Researcher: The target is a BON domain-containing protein, and the binder is a 92-residue minibinder.

Target: MYMPWPLPDENWFADTSRQPEPDHEDLRLEALVAQRLSIDWTTRRQQITVAVQNRVVILAGVVSNANARQVAADLAYDVPGVFDICNTLRLSGPRRSHR

Starting design: PSLDDFYDLAESLLDEVMDSARRAGEFEFEDFRRFVNKLQRAMREFKRENPGLADEADDIYNEIIDRFFDFMRRNPELAGGNSRFFDKFLNQ

Folding the sequences together gives this model.
């Protein structure tokens, strides 16, 4: 019997620059927040990008109303382990020039 | 404080983070976090003092955030060791 377990692909890197390594807990929190936003009625239709760094949830993208922006932050706060929110969500609306 | 005062503050925060990146040759996550947190704090304080101008403050906030990401798109070499983080937000 000759069924050696295949080794993982050893070509795991090519051109990686030095990058901050994401914390595994941060990645887990990112997935949980994203899941909550995808389920909730207020946020599920919004194009919200989620990242977590140092237990801080960053929300980015454009949402259609201020309630969705606030609910997204509230849902992120409810995830155990989240330290703070950086809410960069922008509201869709008429374009305005600031002169 | 006026709406113009808020806009001037928001632009100075944007200039600070862009200048820091140019001097260092790359962004750091903490510089980005400080920029966003200071901008958000300023917007919240402005809206508290000027509730009738909340929409206008949001428009300024949107513009400043858009200008920051546009700067990053035009200067991808400044992502440095944060390329995975910025790729996530620049490819939205």
């Amino acid at each position: 019997m000759y069924m050696p377990w295949p080794l993982p692909d050893e070509n795991w890197f090519a051109d990686t620059s030095r990058q901050p390594e994401p914390d595994h807990e941060d990645l887990r929190l990112e997935a949980l927040v994203a899941q909550r936003l995808s389920i909730d009625w207020t946020t599920r239709r919004q194009q919200i990008t989620v990242a977590v760094q140092n237990r801080v949830v960053i929300l980015a993208g454009v949402v259609s109303n201020a309630n969705a922006r606030q609910v997204a932050a509230d849902l992120a706060y409810d995830v155990p382990g989240v330290f703070d929110i950086c809410n960069t969500l922008r509201l869709s609306g008429p374009r305005r020039s600031h002169r | 404080p006026s709406l113009d005062d808020f806009y001037d503050l928001a632009e100075s925060l944007l200039d600070e983070v862009m200048d820091s990146a140019r001097r260092a040759g790359e962004f750091e996550f903490e510089d980005f976090r400080r920029f966003v947190n200071k901008l958000q704090r300023a917007m919240r304080e402005f809206k508290r003092e000027n509730p009738g101008l909340a929409d206008e403050a949001d428009d300024i906030y949107n513009e400043i955030i858009d200008r920051f990401f546009d700067f990053m798109r035009r200067n991808p070499e400044l992502a440095g060791g944060n390329s995975r983080f910025f790729d996530k937000f620049l490819n939205q």

How does the design sit on the target?

Modeller: The structures and every shift in binding are computed predictions, with no measurement to confirm them. The binder's helix 2 lays Phe29, Phe32, Arg33 and Val36 across a target surface that includes Val56, Ile58 and Cys86. Helix 3 follows the target's stretch from Asn87 to Leu91. Helix 4 sets Phe85 and Phe89 against target Ala51 and Ile58.

Researcher: The first round is Asn62→Gln in the binder's helix 3. The asparagine rests against target Arg90 and hydrogen-bonds to the backbone of Leu91. What happens?

Modeller: Predicted binding is about the same, so the starting design remains the current lead. Glutamine makes both contacts too, which suggests room for a slightly longer amide.

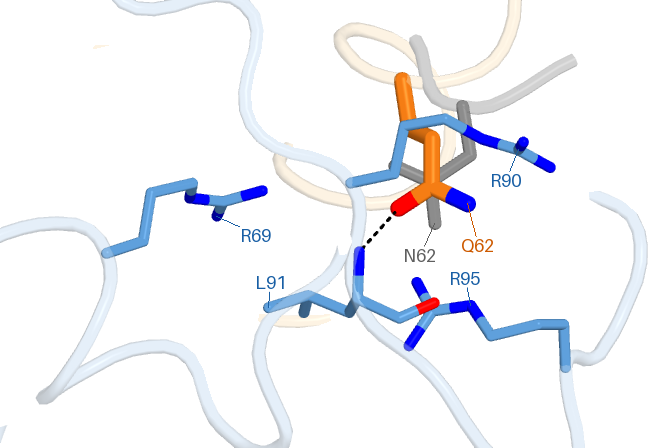
Asn62→Gln near target Arg90 and Leu91, with the old side chain gray, the new one orange and target residues blue. Throughout, dashed lines are the polar contacts of just the one model drawn; only those that persist from model to model count as bonds in the text.

Researcher: In helix 4, Lys88 forms a salt bridge with target Glu30, touches Thr49 and hydrogen-bonds to the Val50 backbone. What about Lys88→Glu?

Modeller: The change is computed to be neutral, and lysine stays. Glutamate only grazes Thr49, but binder Arg33, Asn82 and Arg84 gain polar contacts with target Asp84, Gln53 and Glu30, respectively. These may offset the loss.

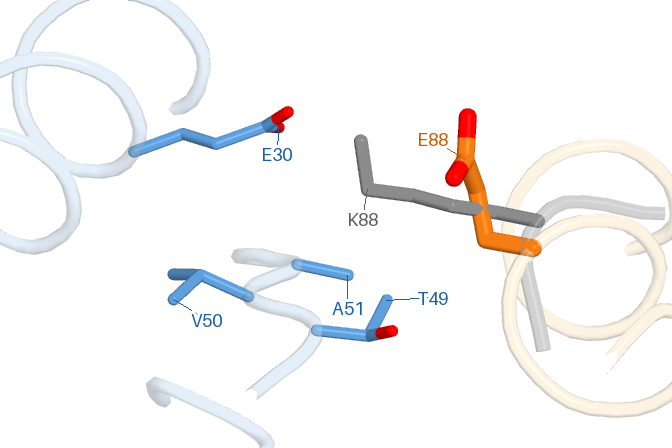
Lys88→Glu beside target Glu30, Thr49 and Val50.

Researcher: Gln92→Ser shortens the binder's terminal residue, which lies against target Thr49. Does that matter?

Modeller: The modelled interface is about as good, and the current lead stands. Serine hardly reaches Thr49, so that contact probably contributes little.

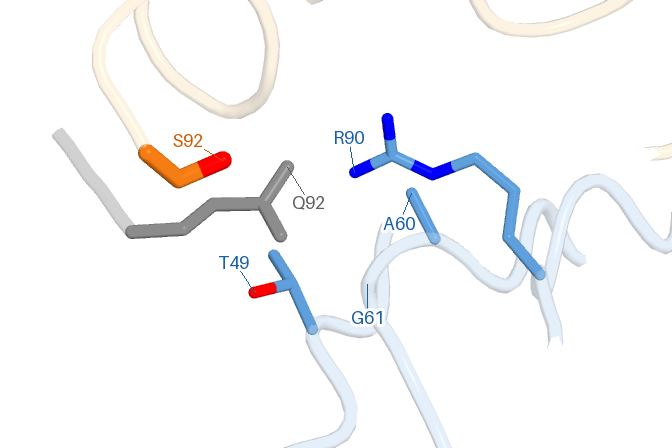
Gln92→Ser with target Thr49, Ala60 and Gly61.

Researcher: And Arg34→Ser, in helix 2, where the arginine has no lasting contact with the target?

Modeller: Predicted binding holds level, so arginine remains. Serine finds no partner either. A salt bridge appears between binder Arg84 and target Glu30, without evident benefit.

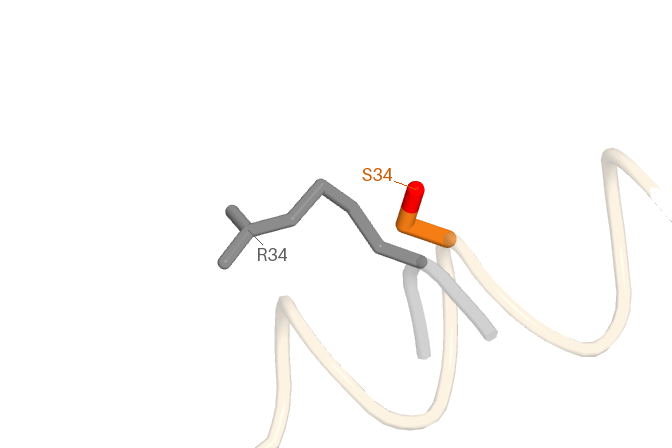
Arg34→Ser, with no target residue near enough to draw.

Researcher: Ile65 in helix 3 leans on target Arg90. How does Ile65→Thr fare?

Modeller: It is predicted to diminish binding and is dropped. The variant cannot be placed reliably on the target, so its contacts are unknown. A smaller, more polar side chain may cover the hydrocarbon stem of Arg90 less well.

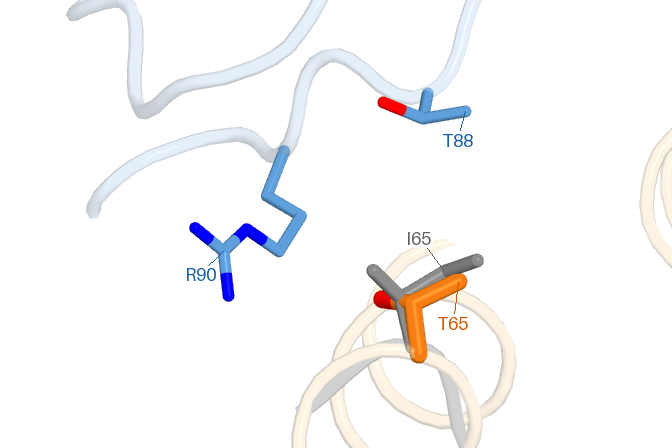
Ile65→Thr, laid onto the earlier design's pose, near target Thr88 and Arg90.

Researcher: Asn62→Trp replaces the binder's amide beside target Arg90 and the Leu91 backbone. What is the outcome?

Modeller: This variant is a poorer predicted binder, so asparagine stays. Its position on the target is uncertain. Since glutamine is tolerated, I infer that the bulky indole fits badly or cannot preserve the backbone hydrogen bond.

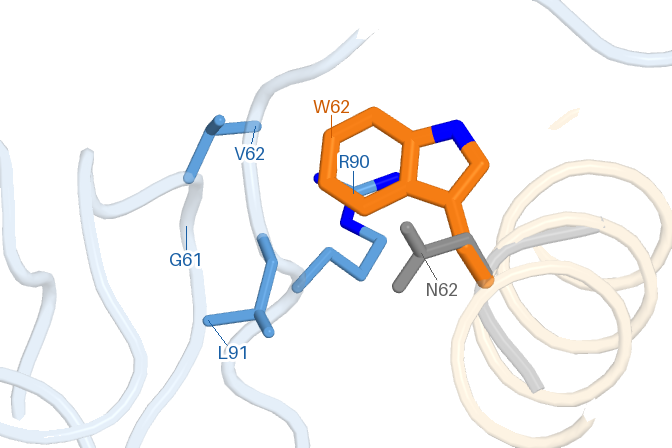
Asn62→Trp, overlaid on the earlier design's pose, with target Gly61, Val62, Arg90 and Leu91.

Researcher: Tyr61, also in helix 3, hydrogen-bonds to the backbone of target Asn87. What does Tyr61→Phe do?

Modeller: Predicted binding is far stronger, and this becomes the current lead. The ring now lies against target Thr88. Binder Arg33 and Arg84 gain salt bridges to target Asp84 and Glu30, and binder Gln92 hydrogen-bonds to target Thr49. Burying a hydroxyl costs its interactions with water, and the old hydrogen bond may not repay that cost. Without it, the whole binder may seat better.

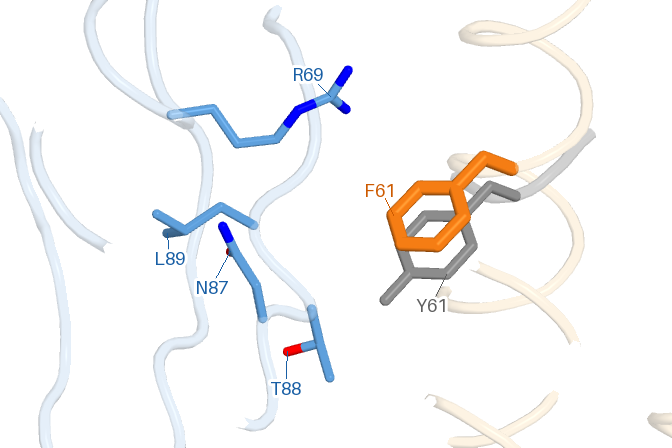
Tyr61→Phe among target Arg69, Asn87, Thr88 and Leu89.

Researcher: On that background, Lys47→Gln removes a helix 2 positive charge lying close to target Arg69, which is also positive. What follows?

Modeller: There is no appreciable predicted difference, and lysine is retained. Glutamine has no stable target contact, and binder Phe32 loses touch with target Thr88. The repulsion may be too mild to matter.

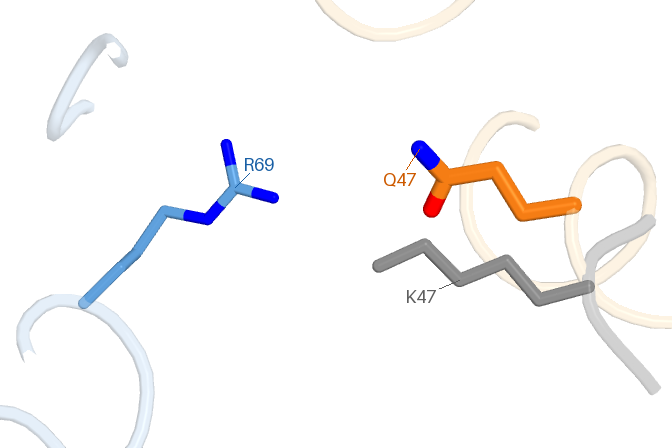
Lys47→Gln and target Arg69.

Researcher: In the current lead, Ile65 touches both Thr88 and Arg90 of the target. What about Ile65→Ser?

Modeller: The modelled interface deteriorates sharply, so isoleucine stays. Serine still meets Arg90 but loses Thr88. Together with the threonine result, this suggests that the site needs a substantial nonpolar side chain to fill the space between them.

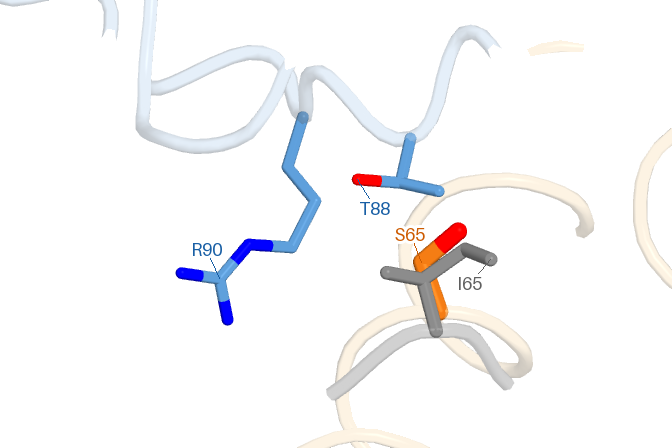
Ile65→Ser next to target Thr88 and Arg90.

Researcher: Gln40 in helix 2 hydrogen-bonds to the target's Asn87 backbone. How does Gln40→Asp compare?

Modeller: It is computed to be favorable and joins Phe61 in the current lead. Aspartate forms a salt bridge with target Arg69, which now touches binder Phe61, no longer sits near binder Lys47 and gives up its bridge to binder Asp58. Binder Asn37 also gains a hydrogen bond to target Asp84. The new acid plausibly holds Arg69 in a more suitable place.

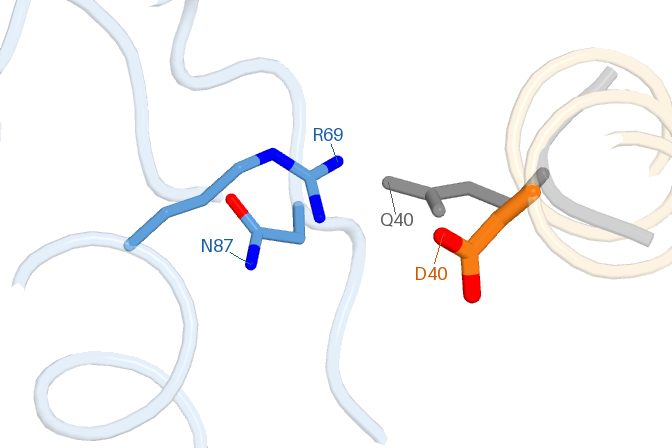
Gln40→Asp with target Arg69 and Asn87.

Researcher: In helix 4, Phe89 covers target Thr49, Ile58 and Ala60. What comes of Phe89→Ile?

Modeller: The change is predicted to boost binding and is carried forward. Isoleucine keeps Ile58 and Ala60 while letting go of Thr49. Binder Phe29 gains contact with target Asn54, and binder Lys88 with target Val50. An aliphatic side chain may let the helix settle onto these strands more easily than a rigid ring does.

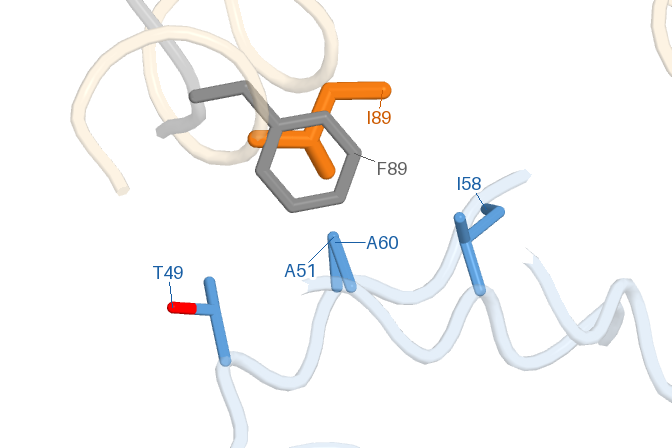
Phe89→Ile over target Thr49, Ala51, Ile58 and Ala60.

Researcher: One turn away, binder Phe85 contacts target Gln53 and Ile58. And Phe85→Val?

Modeller: That gives a better predicted binder, which takes over as the current lead. Valine keeps both contacts and adds target Ala51, although binder Lys88 stops packing against target Val50. A compact hydrophobic group seems to match this surface better than a large ring.

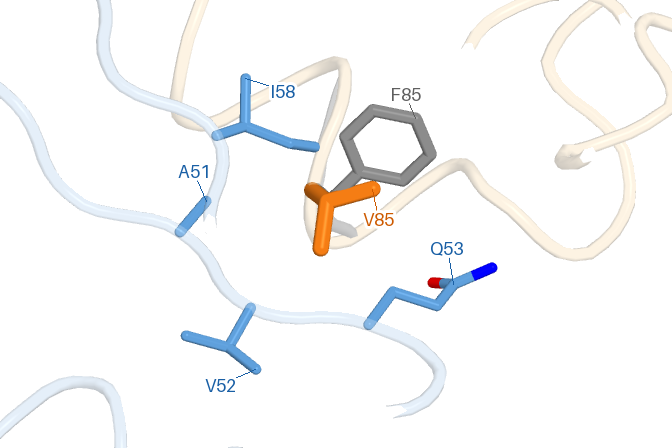
Phe85→Val facing target Ala51, Gln53 and Ile58.

Researcher: Binder Ile89 now sits on target Ile58 and Ala60. What if the branch moves, with Ile89→Leu?

Modeller: Predicted binding hardly shifts, and isoleucine is kept. Leucine touches only Ile58, and binder Val85 loses its contact with that residue. The patch apparently tolerates some rearrangement.

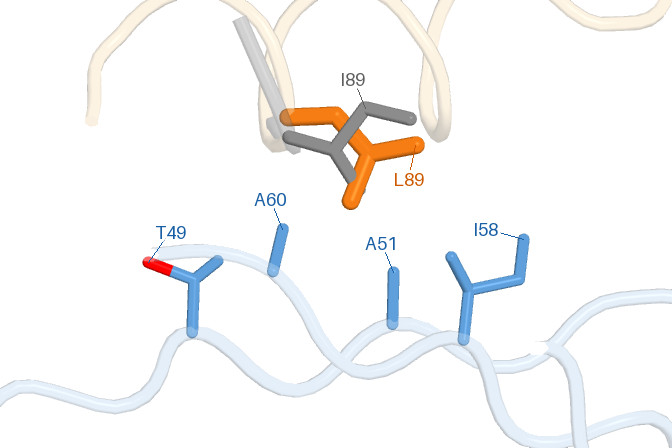
Ile89→Leu near target Ile58 and Ala60.

Researcher: And Ile89→Met, starting from those same two target contacts?

Modeller: It is computed to be on a par with isoleucine, which stays. Methionine reaches both Ile58 and Ala60. With three nonaromatic hydrophobic residues faring alike, the class of side chain seems to matter more than its exact shape.

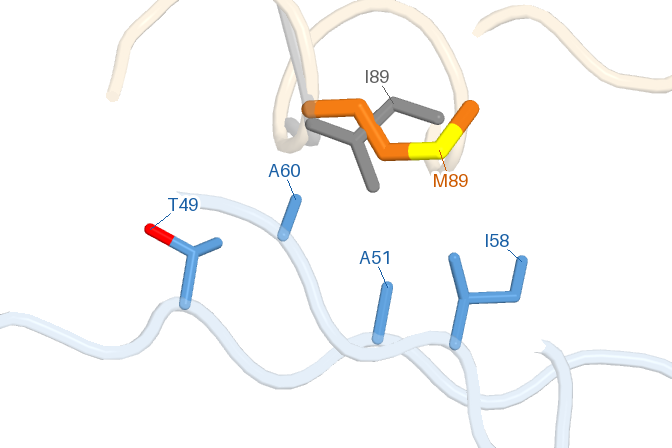
Ile89→Met alongside target Ile58 and Ala60.

Researcher: Asn62→Asp puts a charge where the binder meets target Arg90 and the Leu91 backbone. What does this round show?

Modeller: Expected binding is essentially unchanged, so the current lead stands. Aspartate preserves both contacts and adds packing and a salt bridge with target Arg95. That arginine lies in a loop near the chain's end, where mobility and water may make an ion pair worth little.

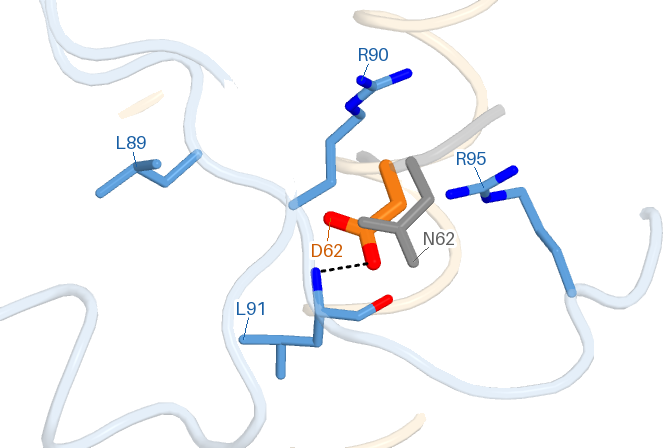
Asn62→Asp with target Arg90, Leu91 and Arg95.

Researcher: Arg33 in helix 2 lies across target Val56 and Cys86 and pairs with target Asp84. How about Arg33→Val?

Modeller: The two are comparable predicted binders, and arginine remains. Valine loses the salt bridge but still touches Val56 and Cys86, while binder Asn37 gains a hydrogen bond to the backbone of target Ile85. Either packing is this position's main job, or the new bond compensates.

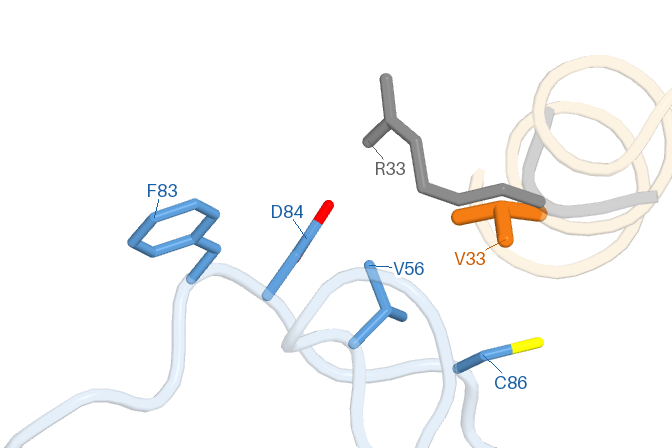
Arg33→Val beside target Val56, Asp84 and Cys86.

Researcher: Met43, on the same helix, only brushes target Arg69. What does Met43→Tyr bring?

Modeller: The modelled interface neither improves nor deteriorates noticeably, and the change is left out. Tyrosine does rest against Arg69, but binder Arg44 now lies near that like charge, and binder Lys88 loses contact with target Thr49. These effects may cancel.

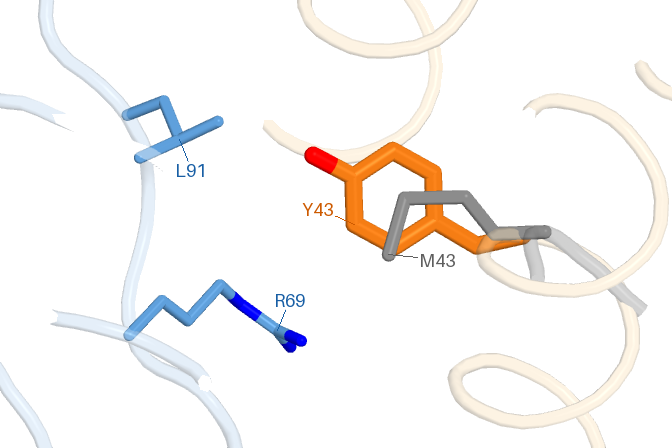
Met43→Tyr near target Arg69 and Leu91.

Researcher: The binder's Phe69, in helix 3, touches target Thr88. What happens with Phe69→Ser?

Modeller: Predicted binding stays much the same, and phenylalanine is retained. Serine makes no persistent target contact. The ring may be dispensable because binder Phe61 and Ile65 also cover Thr88.

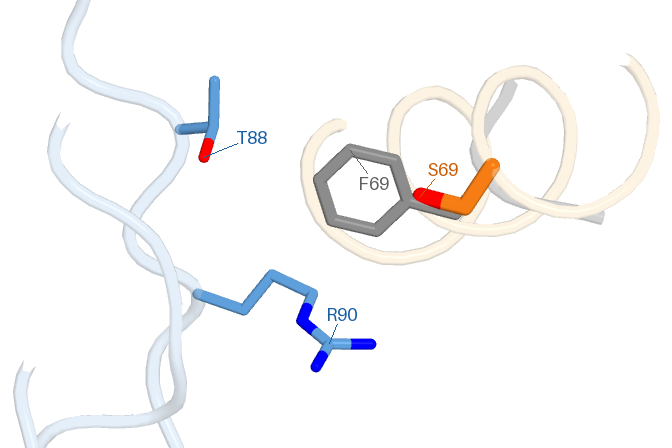
Phe69→Ser with target Thr88 and Arg90.

Researcher: Which design comes out best overall?

Modeller: The one carrying Tyr61→Phe, Gln40→Asp, Phe89→Ile and Phe85→Val. Its predicted binding is far stronger than the starting design's, and its interface is modelled with confidence.

Final design: PSLDDFYDLAESLLDEVMDSARRAGEFEFEDFRRFVNKLDRAMREFKRENPGLADEADDIFNEIIDRFFDFMRRNPELAGGNSRVFDKILNQ

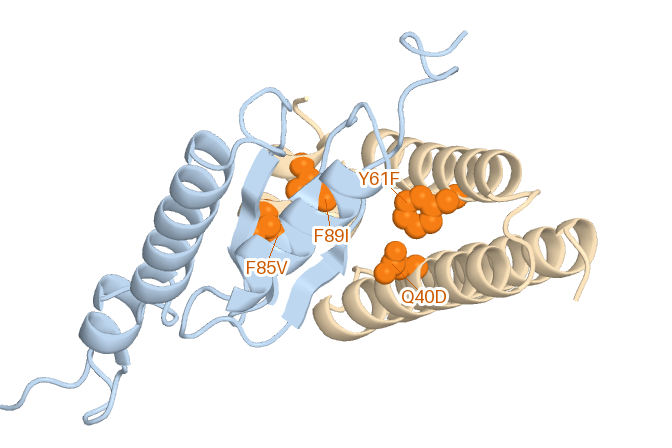
The whole final complex, with the target pale blue, the binder pale orange and the side chains that differ from the start as orange spheres.

Researcher: So what does this target want from a binder?

Modeller: The predictions favor nonpolar packing around target Thr88, with phenylalanine at binder position 61 and isoleucine at 65. Those two positions show the largest effects. Over target Ala51, Ile58 and Ala60, they favor nonaromatic hydrophobic residues: valine at binder position 85, and isoleucine, leucine or methionine at 89. Binder Phe29, Phe32 and Val36 complete the nonpolar face, though no round tests them.

Among the binder's polar positions, the predictions favor aspartate at 40, facing target Arg69, and a modest side chain at 62 that can hydrogen-bond to the target's Leu91 backbone, whether asparagine, glutamine or aspartate. They argue against small polar residues at 65, tryptophan at 62, tyrosine at 61 and phenylalanine at 85 or 89. They also caution against choosing a residue for its salt bridge alone, since adding one at 62, or removing one at 33 or 88, leaves predicted binding about where it was.